A nanobody against a DUF2442 domain-containing protein

The surface covered by the binder lay on a DUF2442 domain-containing protein from the PVC group of bacteria. It consisted largely of loops, flanked by helices and strands, and mixed acidic, basic and nonpolar side chains.

Target sequence: MMHFVKKVEYVNEYKLRLTFENGKVKIFDMEDRLRTAKNMFLPLKDIEFFKKVKCEEGTIVWPNGVDLCPDVLYKCSKDIPKEKKSKTIRKKATAKKPIHKRIPH

Starting nanobody (VHH) sequence: DVQLVESGGGLVQPGGSLRLSCAASGDISSLWRMGWYRQAPGKQRELVATITFIGRTNYADSVKGRFTISRDNAKNTVYLQMNSLRPEDTAVYYCNAGDAFLLPPDDGYWGQGTLVTVSS

Predicted complex (target, then binder):
């Protein structure tokens, strides 16, 4: 089943935020994949070219015509971990070690 | 595995037409992009046209307006309609298919090629 992309946003480095038509939002990281890039993928190593990505017809595409399969984008992207509800932050535990400590005067 | 079988090549006069077909079989569930490349004697293989599963096309400048790529997803078959053929279109035409994200040196699957000769 194809999971089509509805929106793409540049985040940083080689990371893209993808919004899918089913409402899921995921981060797609291309850094490792671009390390061995060849042919039409080579220009994507240039970050200014990488940033020119657009969402078209259910996927993402770069100005040279390179695109990616929507299902690969869906399966290989990670859910956004920090955009969920805030958690209670554990307070820094101050260990009370010195129950054996005697304070002289 | 994916197997690609081209057909439709042959000898045709300048100005004529040919229709190439490429049928895919095997484990084809992830074939996003299919297309045609060609290689003339003594030259490097060059892109002719590609089409995605949803029908987005891309053409080399040298064939725009003369060639049309299409795809029948139910038959897992891609077609190249070649009109107004010229002698410089003479080449072995190769079908290519694969996931758009094939980043190791293996750029997907290739057929064995079908020869197109445009000559008087």
């Amino acid at each position: 089943m194809m999971h089509f992309v509805k929106k793409v946003e540049y985040v940083n480095e080689y990371k893209l935020r993808l919004t899918f038509e089913n409402g899921k939002v995921k981060i797609f990281d291309m850094e490792d994949r671009l390390r061995t890039a060849k042919n039409m993928f080579l220009p994507l190593k240039d970050i200014e070219f990488f940033k020119k990505v657009k969402c078209e017809e259910g996927t993402i595409v770069w100005p040279n015509g390179v695109d990616l399969c929507p299902d690969v984008l869906y399966k290989c992207s990670k859910d956004i971990p920090k955009e969920k509800k805030s958690k209670t932050i554990r307070k820094k535990a101050t260990a009370k070690k010195p129950i054996h400590k005697r304070i002289p005067h | 595995d994916v197997q690609l079988v081209e057909s439709g090549g042959g000898l045709v006069q300048p100005g004529g037409s040919l229709r190439l077909s490429c049928a895919a079989s095997g484990d084809i569930s992830s074939l996003w992009r299919m297309g045609w490349y060609r290689q003339a004697p003594g030259k490097q293989r060059e892109l002719v046209a590609t089409i995605t599963f949803i029908g987005r096309t891309n053409y080399a400048d040298s064939v725009k307006g003369r060639f049309t790529i299409s795809r029948d997803n139910a038959k897992n078959t891609v077609y190249l309609q070649m009109n107004s053929l010229r002698p410089e279109d003479t080449a072995v035409y190769y079908c290519n298919a694969g996931d758009a994200f094939l980043l190791p040196p293996d750029d997907g699957y290739w057929g064995q090629g079908t020869l197109v000769t445009v000559s008087s």

All structures, and all verdicts on whether a change helped, hurt or left binding alone, were computed rather than measured. Residues were numbered sequentially along each chain, not by an antibody scheme. Each trial altered the nanobody's binding loops (CDR1, CDR2 or CDR3) and was compared with the working design, the best obtained up to that point.

Trial 1. Changing arginine 56 to phenylalanine in CDR2 and phenylalanine 101 to leucine in CDR3 lowered predicted affinity. The first change removed a positive charge and the second an aromatic ring. Neither the starting nanobody nor the variant could be placed reliably on the target, so contacts offered no explanation. The starting sequence remained the working design.

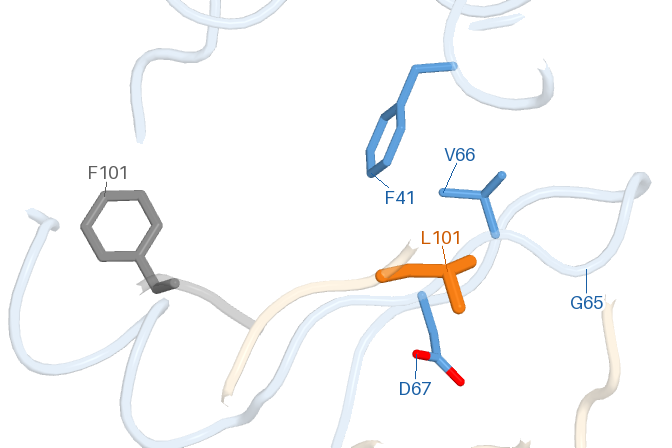
Phenylalanine 101 to leucine, with the old binder laid onto the new pose, showing the old side chain in gray, the new in orange and target Phe41, Gly65, Val66 and Asp67 in blue. Dashes in these pictures mark polar contacts in a single prediction; a bond that most other predictions lack is treated as absent in the text.

Trial 2. With arginine 33 changed to tyrosine in CDR1 and leucine 103 to asparagine in CDR3, predicted affinity stayed about the same. The binding geometry was still uncertain, so the result said little about what either side chain might do in a settled interface. Neither change was kept.

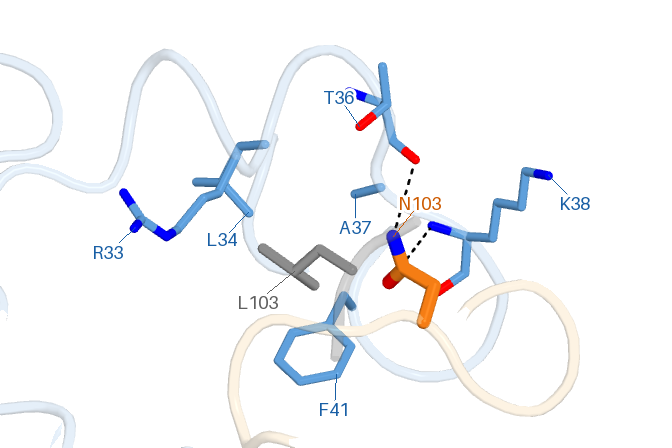
Leucine 103 to asparagine, with target Arg33, Leu34, Ala37, Lys38 and Phe41.

Trial 3. Isoleucine 54 to leucine and arginine 56 to phenylalanine, both in CDR2, gave a poorer predicted binder. Again there was no dependable model of the complex to interpret. Phe56 had now appeared in two unfavorable pairs, though never alone, and the starting design was retained.

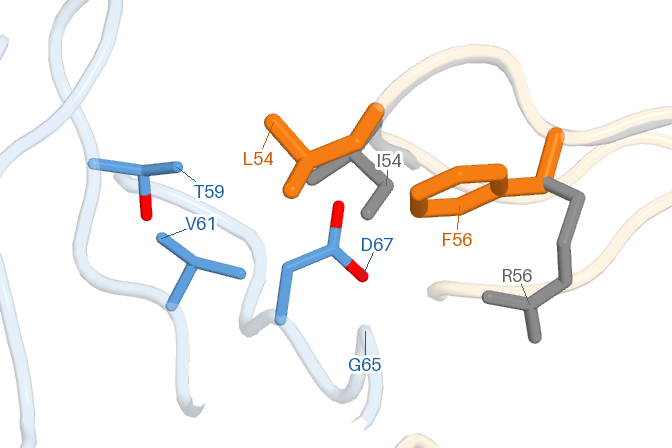
Isoleucine 54 to leucine and arginine 56 to phenylalanine, with the old binder laid onto the new pose beside target Thr59, Val61, Gly65 and Asp67.

Trial 4. When asparagine 58 was changed to tyrosine in CDR2 and proline 104 to asparagine in CDR3, predicted affinity rose sharply. A well-defined complex emerged, with Tyr58 against target Met40 and Asn104 against target Lys38. An aromatic ring offers methionine a broad packing surface, and replacing proline frees the backbone, so either change could have helped. Both were carried forward.

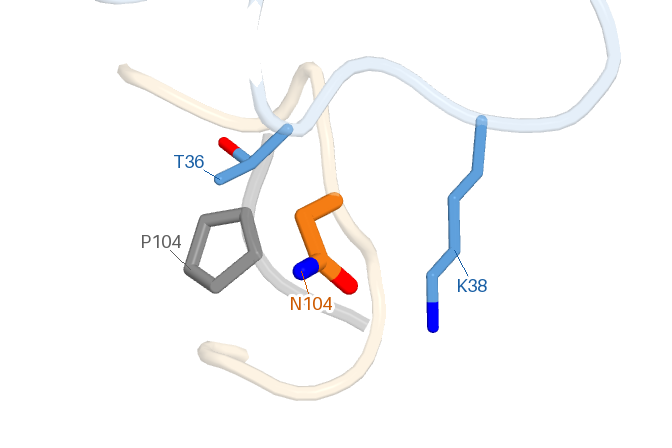
Proline 104 to asparagine, with target Thr36 and Lys38.

Trial 5. Threonine 50 to leucine and arginine 56 to serine, both in CDR2, were predicted to weaken binding greatly. Thr50 had rested on target Met40, while Arg56 had formed salt bridges with target Glu56, Glu57 and Asp67 and lain against Val61 and Gly65. The variant no longer had a reliable placement. Crowding by leucine, loss of the long cationic side chain or both may have been responsible, and the pair was discarded.

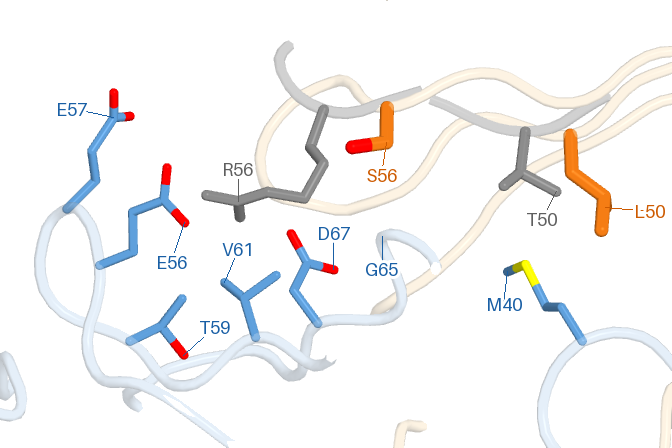
Arginine 56 to serine and threonine 50 to leucine, with target Met40, Glu56, Glu57 and Asp67.

Trial 6. A single CDR2 change, threonine 52 to serine, produced a far better predicted binder. Threonine had simply touched target Asp67, whereas serine formed a hydrogen bond to it. Binder Arg33 moved its hydrogen bond from the backbone of target Asp67 to that of Gly65, and binder Ile54 met Asp67, although binder Arg56 lost its salt bridge there. Removing a methyl group probably gave the hydroxyl room to approach the carboxylate. Ser52 joined the working design.

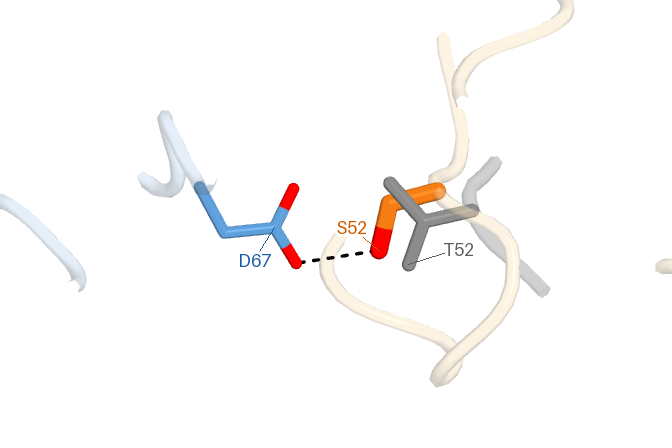
Threonine 52 to serine, with target Asp67.

Trial 7. On changing threonine 50 to tyrosine, predicted affinity fell steeply. The ring reached target Phe41 as well as Met40, but binder Arg33 shifted from Met40 to Phe41 and lost both its salt bridge with target Asp67 and its hydrogen bond to the Gly65 backbone. The extra packing apparently came at the cost of a neighbor's more valuable polar bonds. Thr50 stayed.

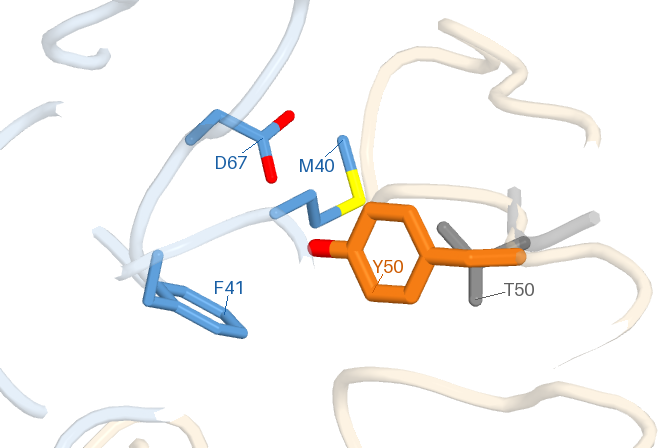
Threonine 50 to tyrosine, with target Met40, Phe41 and Asp67.

Trial 8. The variant combining tryptophan 32 to arginine in CDR1 with leucine 103 to histidine was expected to be a much weaker binder. Trp32 had hydrogen-bonded to target Asp67 and covered the stretch from there to Pro70. Leu103 had nestled among target Arg33, Leu34, Ala37 and Phe41, its backbone bonded to that of Lys38. The variant could not be positioned with confidence, plausibly because polar replacements suited these largely nonpolar contacts poorly. It was set aside.

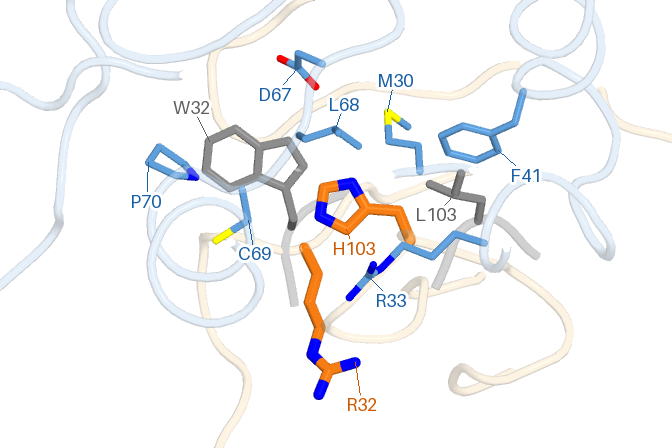
Leucine 103 to histidine and tryptophan 32 to arginine, with the variant laid onto the earlier pose beside target Arg33, Phe41, Asp67 and Pro70.

Trial 9. Isoleucine 54 to leucine, this time with glycine 98 to leucine in CDR3, raised predicted affinity. Leu98 reached target Phe41, where glycine had made no lasting contact, and residue 54 moved from target Asp67 to Thr59. Binder Trp32 also gained a hydrogen bond to the Asp67 backbone, and binder Phe53 met target Met2. Added nonpolar packing was a plausible cause, but the contributions could not be separated. Both leucines were kept.

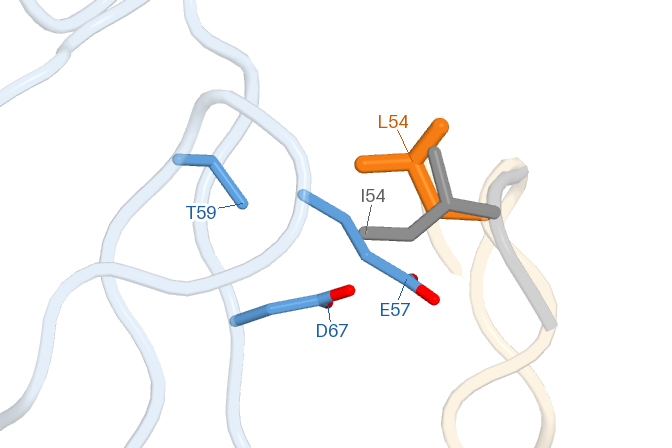
Isoleucine 54 to leucine, with target Glu57, Thr59 and Asp67.

Trial 10. After tyrosine 58 was changed to phenylalanine and leucine 98 to tryptophan, predicted affinity was far lower. Phe58 still lay against target Met40 and Asn64, Trp98 still met Phe41, and binder Tyr37 gained a hydrogen bond to target Asn39. The contacts did not explain the loss, although tryptophan may have been too bulky for the site. Neither change was adopted.

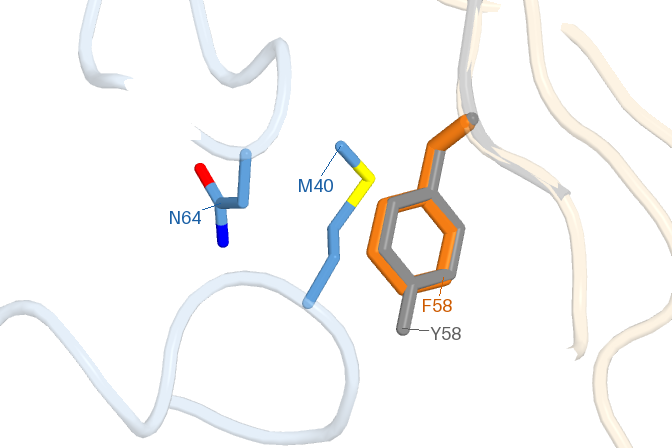
Tyrosine 58 to phenylalanine, with the old binder laid onto the new pose beside target Met40 and Asn64.

Trial 11. Serine 52 to valine and leucine 54 to glycine made a poorer predicted binder. Valine touched target Asp67 but had no hydroxyl to bond with it, and glycine gave up the contact with target Thr59. Binder Trp32 lost its packing on Asp67 and its bond to that residue's backbone, while binder Arg33 switched back from the Gly65 backbone to that of Asp67. This resembled a reversal of trial 6, though the glycine may also have mattered. The working design stood.

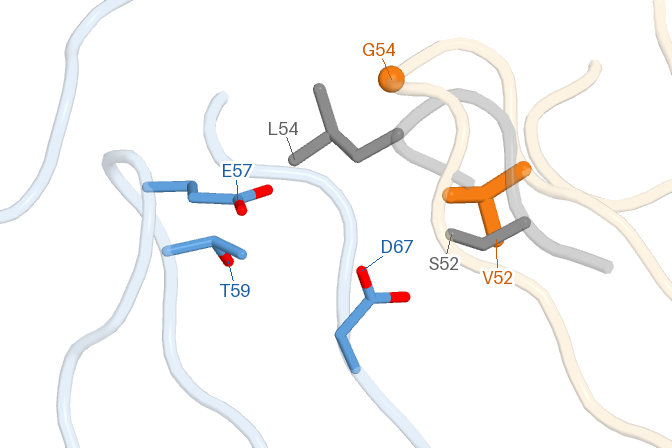
Serine 52 to valine and leucine 54 to glycine, with target Glu57, Thr59 and Asp67.

Trial 12. Tyrosine 58 to isoleucine and phenylalanine 101 to methionine were together predicted to strengthen binding. Ile58 kept the contact with target Met40 and exchanged Asn64 for Gly65 and Val66. Met101 preserved the packing on target Val72 and Cys76, and its backbone gained a hydrogen bond to target Arg33. Binder Pro105 settled against target Met40 and Phe41, while losses included a bond from binder Asn104 to the target Thr36 backbone. The nonaromatic side chains may have let the loops seat more closely, and both were carried forward.

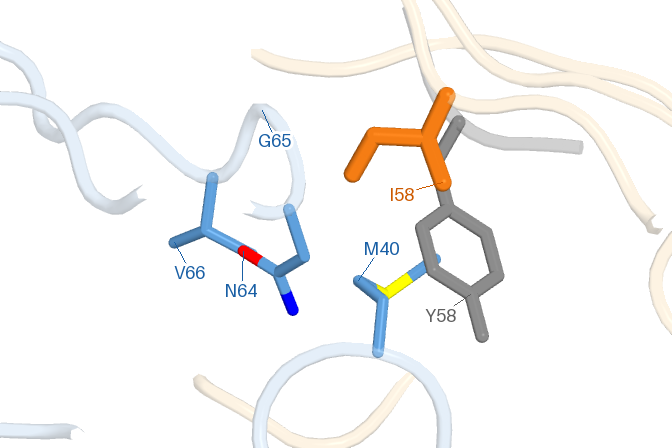
Tyrosine 58 to isoleucine, with target Met40, Asn64, Gly65 and Val66.

Trial 13. With tryptophan 32 changed to serine and asparagine 104 to aspartate, predicted affinity fell sharply. Serine only grazed target Cys69, giving up the indole's broad packing and its hydrogen bonds to Asp67, and binder Arg33 lost its bond to target Gly65. Asp104 gained a salt bridge with target Lys38. That charge pair seemingly could not repay the lost contacts, and the variant was dropped.

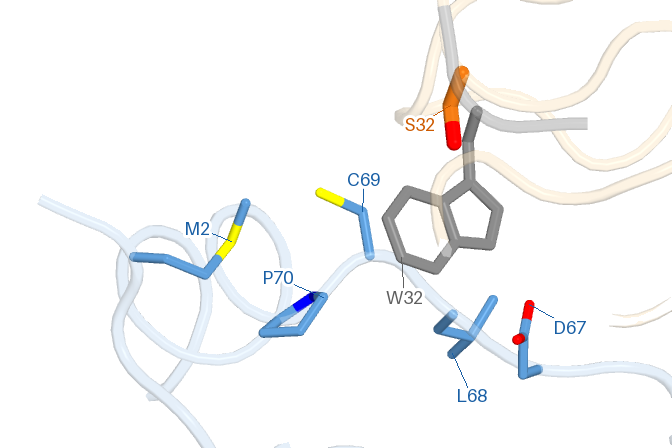
Tryptophan 32 to serine, with target Met2, Asp67, Leu68, Cys69 and Pro70.

Trial 14. Arginine 56 to isoleucine, paired with alanine 100 to tyrosine in CDR3, left predicted affinity essentially unchanged. Ile56 lost the salt bridges to target Glu56 and Glu57 but kept the packing on Val61, Gly65 and Asp67. Tyr100 reached target Val72 in addition to Cys69. Either the salt bridges were worth little, as is common near solvent, or new packing offset their loss. Arg56 and Ala100 were retained.

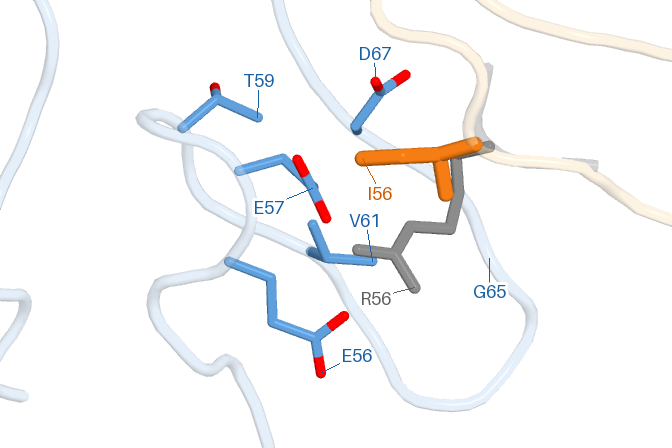
Arginine 56 to isoleucine, with target Glu56, Glu57, Val61, Gly65 and Asp67.

Trial 15. Changing threonine 50 to phenylalanine gave a far poorer predicted binder. The ring pressed against target Met40, which threonine by now only brushed. However, binder Arg33 exchanged its bond to the target Gly65 backbone for one to the Asp67 backbone, and binder Trp32 lost its own bond there. The parallel with tyrosine suggested that the trouble in trial 7 had been bulk rather than the hydroxyl. Thr50 was again kept.

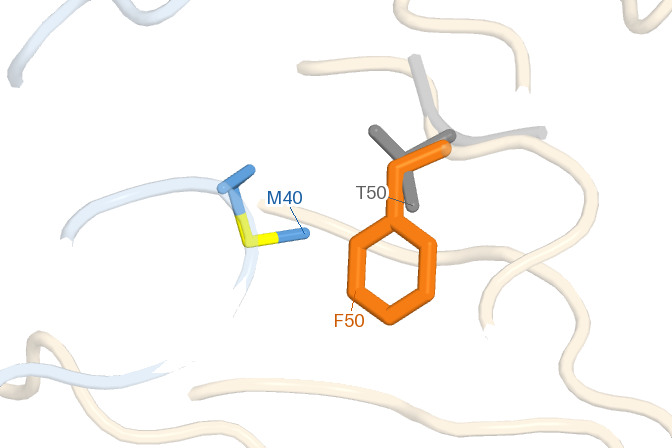
Threonine 50 to phenylalanine, with target Met40.

Trial 16. A variant with tryptophan 32 changed to histidine and isoleucine 58 to tyrosine was expected to be a weaker binder. The smaller histidine ring still hydrogen-bonded to target Asp67 and lay along Leu68 and Cys69, but it lost Pro70 and the bond to the Asp67 backbone. Tyr58 returned from target Gly65 and Val66 to Asn64. Partial mimicry of tryptophan might explain why the loss was milder than with serine, although the accompanying changes differed. The pair was not kept.

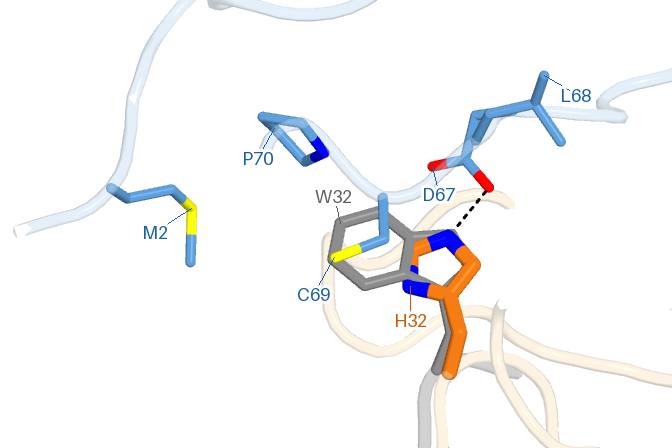
Tryptophan 32 to histidine, with target Met2, Asp67, Leu68, Cys69 and Pro70.

Trial 17. Isoleucine 58 to phenylalanine and asparagine 104 to aspartate lowered predicted affinity. Like tyrosine, Phe58 touched target Met40 and Asn64 but missed Gly65 and Val66, and binder Pro105 lost its contacts with Met40 and Phe41. Asp104 again formed a salt bridge with target Lys38, which apparently did not make up for the lost packing. Either change could have caused the decline, and both were discarded.

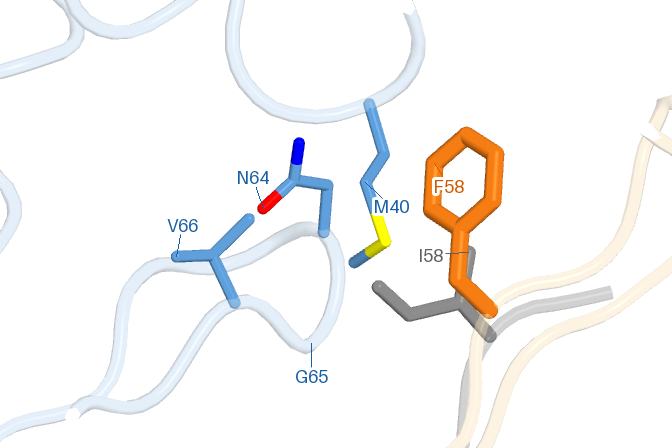
Isoleucine 58 to phenylalanine, with target Met40, Asn64, Gly65 and Val66.

The best design overall came from trial 12. It was a far better predicted binder than the starting nanobody and had a confidently modelled interface. It carried threonine 52 to serine, isoleucine 54 to leucine, asparagine 58 to isoleucine, glycine 98 to leucine, phenylalanine 101 to methionine and proline 104 to asparagine.

Final sequence: DVQLVESGGGLVQPGGSLRLSCAASGDISSLWRMGWYRQAPGKQRELVATISFLGRTIYADSVKGRFTISRDNAKNTVYLQMNSLRPEDTAVYYCNALDAMLLNPDDGYWGQGTLVTVSS

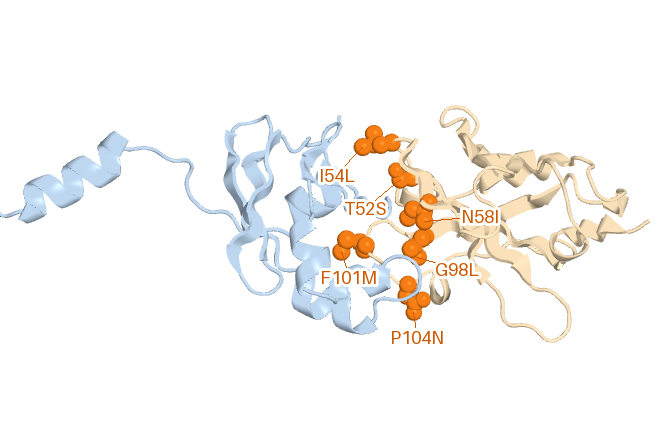
The whole final complex, with the target in pale blue, the binder in pale orange and the side chains that differ from the start as orange spheres.

The predictions favored a binder that surrounded target Asp67 with polar partners: a large indole at position 32 that also covered the chain as far as Pro70, a small hydroxyl side chain at 52, and an arginine at 33 that paired with the carboxylate while bonding to the target Gly65 backbone. Around this center they favored aliphatic packing, with binder Leu54 on target Thr59, Ile58 on Met40 and Val66, Leu98 and Leu103 on Phe41, and Met101 on Val72 and Cys76. Only positions 50 and 52 were changed alone, so the other preferences rested on paired changes and modelled contacts.

The choices to avoid, by these predictions, were a bulky replacement for Thr50, the loss of Trp32, and a beta-branched side chain at 52. Aromatic rings in place of Ile58 or Leu98 were also disfavored, though less certainly. Salt bridges away from the center, from binder position 56 to the target glutamates or from 104 to target Lys38, showed no clear benefit. Added contacts did not improve predicted binding when they came at the expense of the bonds around target Gly65 and Asp67.